The starting design is an 87-residue minibinder that lays its strands, loops and part of a helix against the target, a bacterial RES domain-containing protein.

Target sequence: MDTQLFWRLVKSRYVATAFDGYGARTFGGRWNSRGRECVYLGSSKALCVLETLVHLEIEDIAEGYSFLTIAIPTELIATLDLDTLPKDWQADPAPISTQQIGDQWLADVSNGLLLRVPSTITGEWNALFNPEHPEAKTALLSVKAEPFIIDPRLGKRC

Starting binder: GRARVEIRIRASMTPAEAQAEAERAAAEEGATDVRLRGNDDGELRVTFRLNGERMTFSNESRDPEQRAEMHESEKGIHLILNFENDQ

Predicted starting complex, target first:
Amino acid sequence: MDTQLFWRLVKSRYVATAFDGYGARTFGGRWNSRGRECVYLGSSKALCVLETLVHLEIEDIAEGYSFLTIAIPTELIATLDLDTLPKDWQADPAPISTQQIGDQWLADVSNGLLLRVPSTITGEWNALFNPEHPEAKTALLSVKAEPFIIDPRLGKRC
Amino acid sequence: GRARVEIRIRASMTPAEAQAEAERAAAEEGATDVRLRGNDDGELRVTFRLNGERMTFSNESRDPEQRAEMHESEKGIHLILNFENDQ
Repeated sequence: MDTQLFWRLVKSRYVATAFDGYGARTFGGRWNSRGRECVYLGSSKALCVLETLVHLEIEDIAEGYSFLTIAIPTELIATLDLDTLPKDWQADPAPISTQQIGDQWLADVSNGLLLRVPSTITGEWNALFNPEHPEAKTALLSVKAEPFIIDPRLGKRC
Repeated sequence: GRARVEIRIRASMTPAEAQAEAERAAAEEGATDVRLRGNDDGELRVTFRLNGERMTFSNESRDPEQRAEMHESEKGIHLILNFENDQ
């Protein structure tokens, strides 16, 4: 079976619940409205670190972190057509337009298990994992966790 | 004295409306540069400046002076911030 790896960086105390979709469902994200379950992943560890750093506070530096690695069957991976991106897709706060795109994709499990979406930071791929997909539980069997220490120099402010 | 900021985010609010409500509620105590941000780990964070200081509150903080008390319901999210305001 051909697979591709994706990553998520979490505080170590939340490893057991990292794939339940609670945060995205509760608060919404760029690609999902509140009430829609999904899990945000990155296509590289470096991208996951960057996504964490843009919101890092001093109190976060003392926390332990873990990387979660998951293998996704390539036939269950879709990629957002960048020609369809709304003009305001990078807005902060997140616009309704990108939330609607993710909501519509996630609502139909036949679309796939994972959708690649562009990062507003680098333009590289982040991803939405759909925990409601029939193959989600099987994919979760591949999850590996490893401790990760945020270099304290990354938390310093100039 | 002790200050209390209550932020009510209705289920129907857009991200921009939720941000504006956080700004309105915190401004009653004189706060500026207000940011409301949720992440996909389930943390909801509010930051702002007040009396020249940057303040941070989180539903996951173990420090009572930095804790955002969060209540979820079918109608939305209610955040309560309790802190010392030296004014």

Binder D40, D41, E43 and R45 form salt bridges with the target, while binder L44, M70 and I77 gather around target F27. All structures and binding effects here are computed predictions, not experimental findings. Each design is compared with the parent sequence, the best one so far.

## Design 1: positions 11, 14 and 15

Q: Binder A11 grazes target R34, T14 rests on target I96, and P15 on target A94 and Q99. Do A to Q at position 11, T to V at 14 and P to Y at 15 strengthen binding?

A: No, predicted binding gets far weaker, and no reliable placement emerges. Tyrosine may crowd the proline's site, but no single replacement can be blamed.

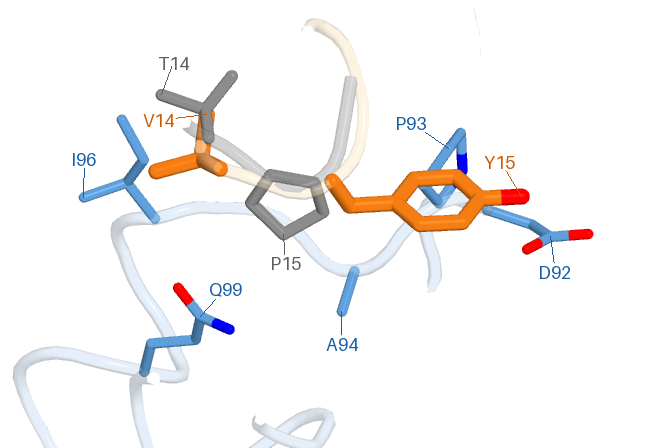
P to Y at 15 and T to V at 14, overlaid on the parent's pose near target A94, I96 and Q99, with old side chains gray, new ones orange and target residues blue. Each close-up shows one of several predicted models, with close polar atoms joined by dashes; some don't hold up in repeat predictions, and the text doesn't count them.

## Design 2: position 43

Q: Binder E43 forms a salt bridge with target K11, close to the like-charged target D60. Would E to L at position 43 be worth keeping?

A: No, predicted binding declines. Leucine only brushes target K11 and F27, and contacts shift elsewhere. Losing the bridge probably outweighs any relief from repulsion.

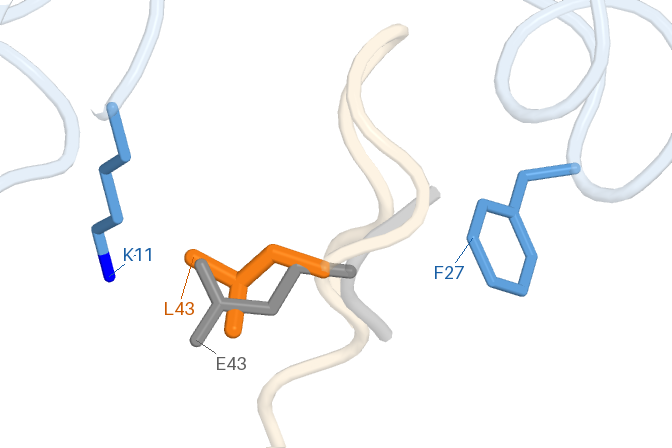
E to L at 43, with target K11 and F27.

## Design 3: positions 19 and 43

Q: Binder Q19 lies against target P93, and E43 pairs with target K11. Is binding better after Q to T at position 19 and E to Y at 43?

A: No, it is predicted to be much worse, with no dependable binding arrangement. Removing the acid may again contribute.

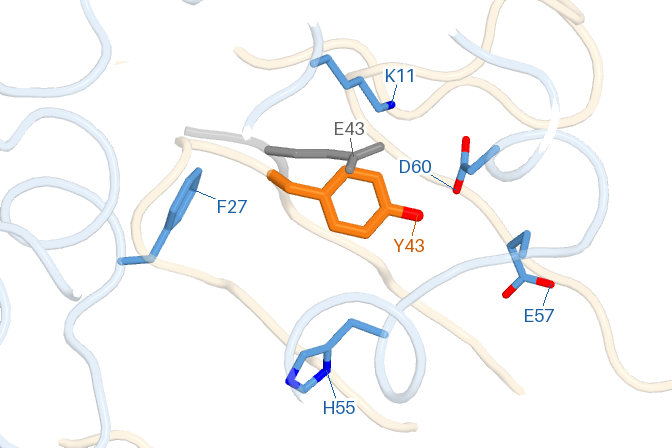
E to Y at 43, with target K11, F27 and D60.

## Design 4: position 16

Q: Binder A16 just reaches target P93. Would A to Y at position 16 strengthen the grip?

A: No, the modelled grip weakens greatly, and the binder's placement becomes uncertain. This helix position may lack room for an aromatic ring.

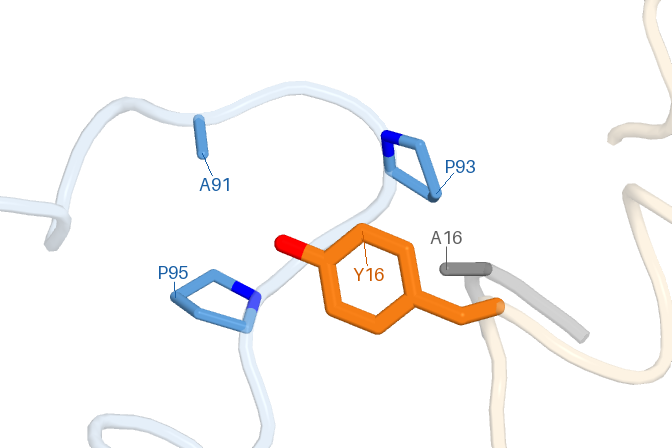
A to Y at 16, with target A91, P93 and P95.

## Design 5: positions 40 and 45

Q: Binder D40 holds target R8 by a salt bridge and backbone hydrogen bond, and leans on target Y40. Binder R45 bridges to target D60, touches target E57 and sits near target K11. Verdict on D to R at position 40 with R to P at 45?

A: Strongly detrimental, as modelled. Binder R40 keeps the backbone bond but brings positive charge beside target R8, and P45 makes no lasting contact. Both repulsion and a proline-distorted strand are plausible causes.

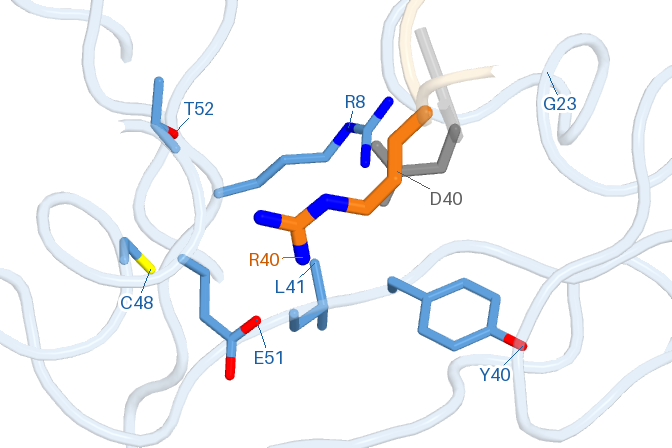
D to R at 40, with target R8 and Y40.

## Design 6: position 62

Q: Binder R62, in a loop, sits near target R13. Does R to M at position 62 weaken the interaction?

A: No, the predicted interaction tightens, and M62 enters the parent sequence. Methionine finds no stable partner, and binder R37 loses its bridge to target D92, so the gain probably reflects less repulsion between positive charges.

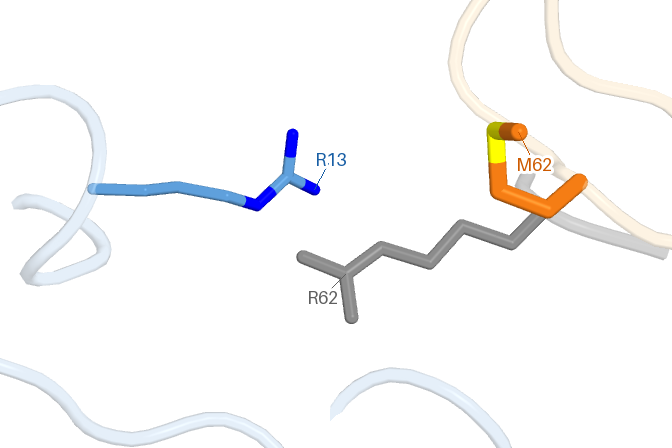
R to M at 62, with target R13.

## Design 7: positions 29 and 70

Q: Binder E29 has no regular target contact, while M70 presses against target F27. Do E to Y at position 29 and M to V at 70 strengthen binding?

A: No, computed binding gets much weaker. Neither new residue engages the target, and binder R37 lets go of target H55. Valine may be too short to reach the ring, though its effect is not isolated.

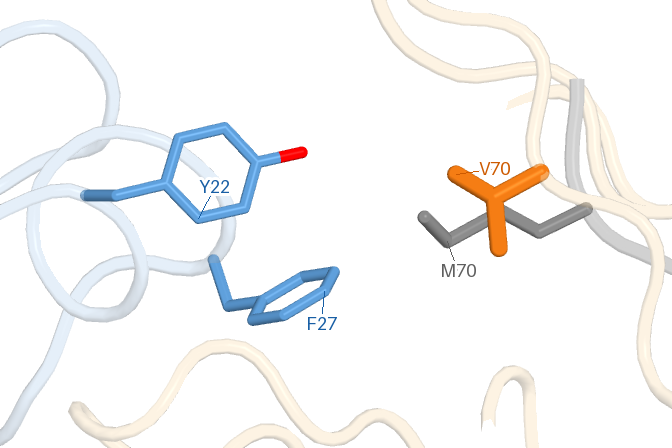
M to V at 70, with target Y22 and F27.

## Design 8: position 40

Q: Binder D40 pairs with target R8 and, in this parent, also hydrogen-bonds to the backbone of target Y40. Would D to R at position 40 alone be worth keeping?

A: No, predicted binding declines steeply. The backbone bond to target R8 and packing against target Y40 survive, but the salt bridge and the other hydrogen bond vanish, suggesting that the aspartate side chain matters.

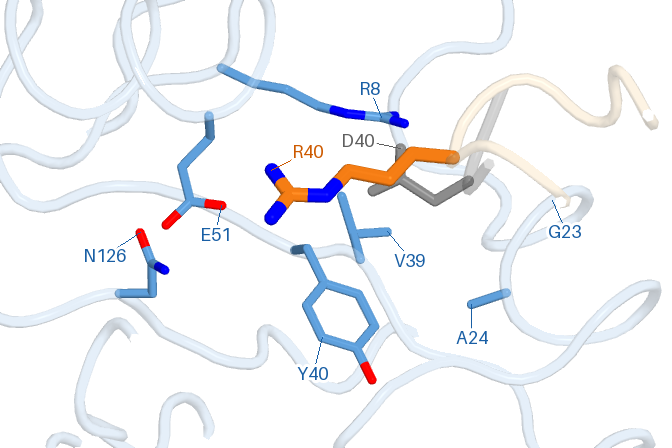
D to R at 40, with target R8, V39 and Y40.

## Design 9: positions 3 and 40

Q: Binder A3 lacks a consistent target partner, whereas D40 holds target R8 and Y40. Is binding better after A to V at position 3 and D to E at 40?

A: No, it is predicted to be far worse. Glutamate keeps the charge yet loses the same bonds as arginine, perhaps through its extra length. Binder V3 still lacks a partner but could affect the fold.

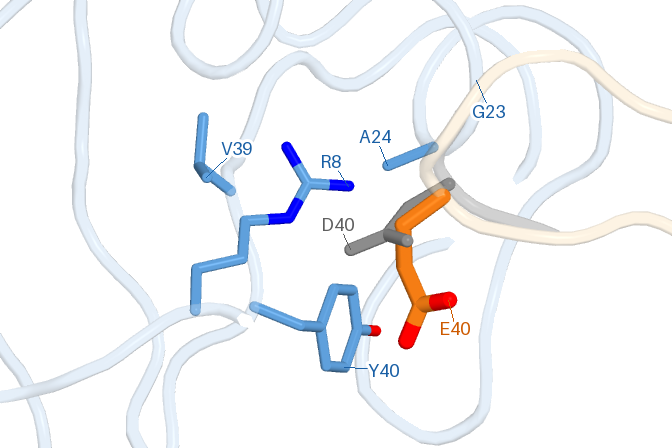
D to E at 40, with target R8 and Y40.

## Design 10: positions 11, 16 and 40

Q: Binder A11 and A16 skim target R34 and P93 respectively, and D40 bridges to target R8. Would A to E at position 11, A to I at 16 and D to W at 40 strengthen the grip?

A: No, the expected grip weakens sharply, with no convincing complex. Losing the aspartate and enlarging position 16 are both suspects.

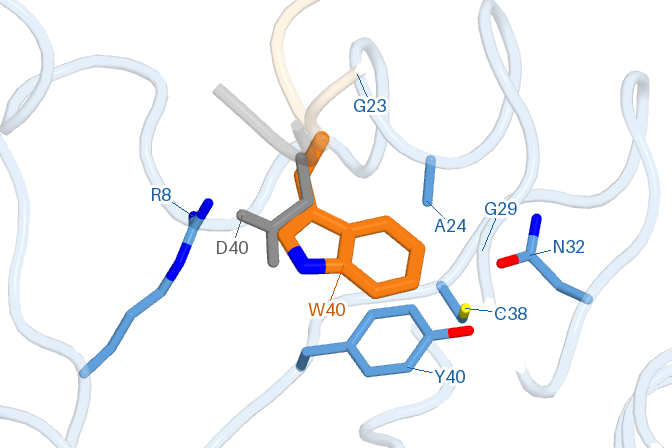
D to W at 40, overlaid on the parent's pose near target R8 and Y40.

## Design 11: position 45

Q: Binder R45 meets acidic target E57 and D60, but also lies near positive target K11. Verdict on R to Q at position 45?

A: Detrimental, by prediction. Glutamine only grazes target H55, E57 and D60. A new backbone hydrogen bond between binder S73 and target R34 apparently cannot offset the lost salt bridge.

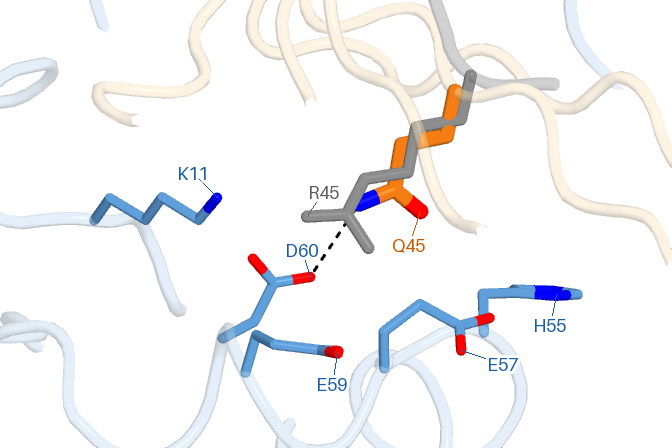
R to Q at 45, with target K11, E57 and D60.

## Design 12: positions 37 and 72

Q: Binder R37 rests on and hydrogen-bonds to target H55, while E72 lightly contacts target Y22, R25 and T26. Do R to H at position 37 and E to L at 72 weaken the interaction?

A: No, the modelled interaction tightens, and both replacements join the parent sequence. Histidine settles against target H55 and leucine against target T26. Uncharged packing may suit these sites, though neither replacement earns separate credit.

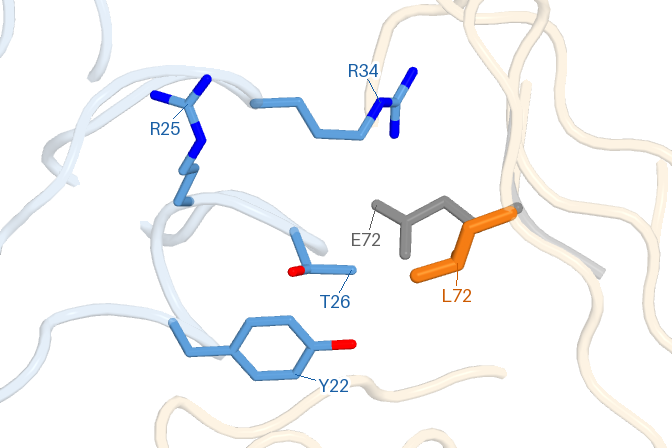
E to L at 72, with target Y22, R25 and T26.

## Design 13: positions 37 and 43

Q: Binder H37 touches target H55, and E43 bridges to target K11. Do H to R at position 37 and E to R at 43 strengthen binding?

A: No, predicted binding gets far weaker, and the binder cannot be placed reliably. Earlier parents accommodate R37, so reversing the charge beside target K11 is the likelier cause.

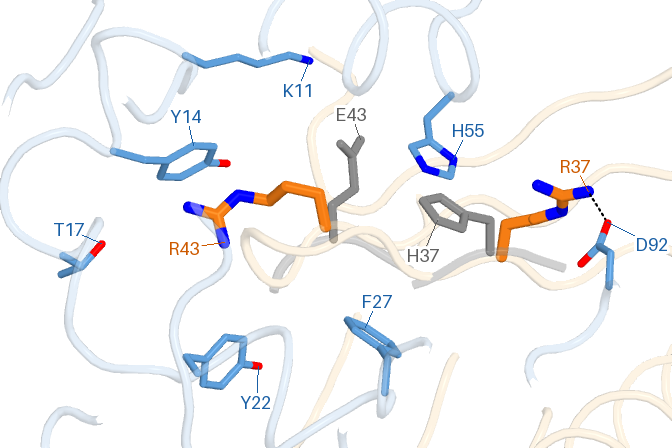
E to R at 43 and H to R at 37, with target K11, H55 and D92.

## Design 14: positions 11 and 72

Q: Binder A11 now makes a backbone hydrogen bond with target R34, and L72 rests on target T26. Would A to P at position 11 and L to E at 72 be worth keeping?

A: Not especially; computed binding barely changes, and the parent sequence stays. Proline retains the bond, and glutamate hydrogen-bonds to target Y22, possibly making up for the lost packing.

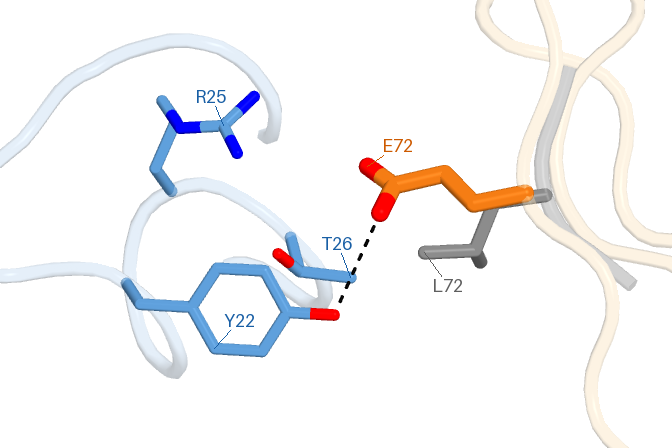
L to E at 72, with target Y22, R25 and T26.

## Design 15: positions 11, 14 and 39

Q: Binder A11 bonds to target R34, T14 leans on target I96, and N39 brushes target G23 and F27. Is binding better after A to P at position 11, T to S at 14 and N to D at 39?

A: Better, yes, by prediction, and all three carry forward. Serine and aspartate keep the old contacts, while proline merely grazes target R34. These contacts do not explain the gain.

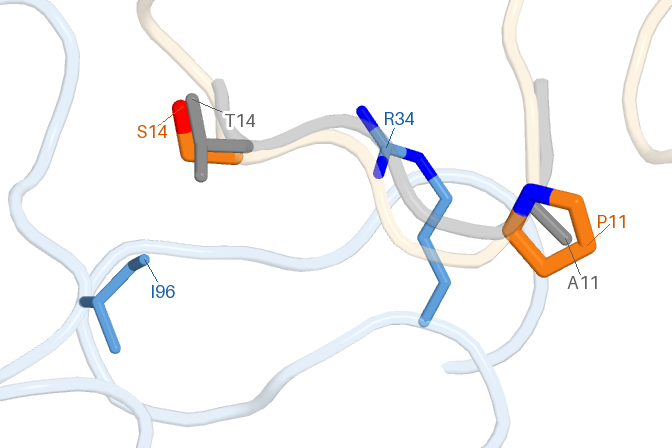
T to S at 14 and A to P at 11, with target R34 and I96.

## What the target asks of a binder

Design 15 is the best overall, predicted to bind far better than the start. Its new residues are P11, S14, H37, D39, M62 and L72.

Final binder: GRARVEIRIRPSMSPAEAQAEAERAAAEEGATDVRLHGDDDGELRVTFRLNGERMTFSNESMDPEQRAEMHLSEKGIHLILNFENDQ

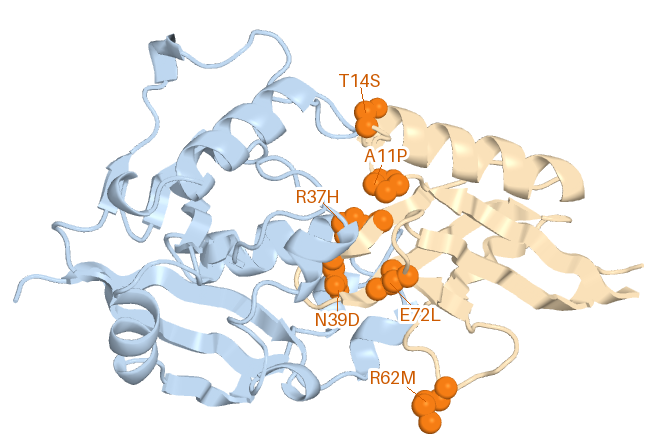
The final complex, with the target pale blue, the binder pale orange and side chains that differ from the start as orange spheres.

The predictions favor matched charges: binder aspartate at 40 for target R8, glutamate at 43 for target K11, and arginine at 45 for target E59 and D60. Near target R13, they prefer neutral methionine to arginine at binder position 62.

Less certainly, since these replacements come in groups, they favor a long nonpolar side chain at 70 against target F27, proline at 15 against target A94 and Q99, and histidine at 37 against target H55. Binder position 72 appears to accept leucine or glutamate. The predictions argue against a bulky side chain at 16, and against removing or reversing the charges at 40, 43 and 45.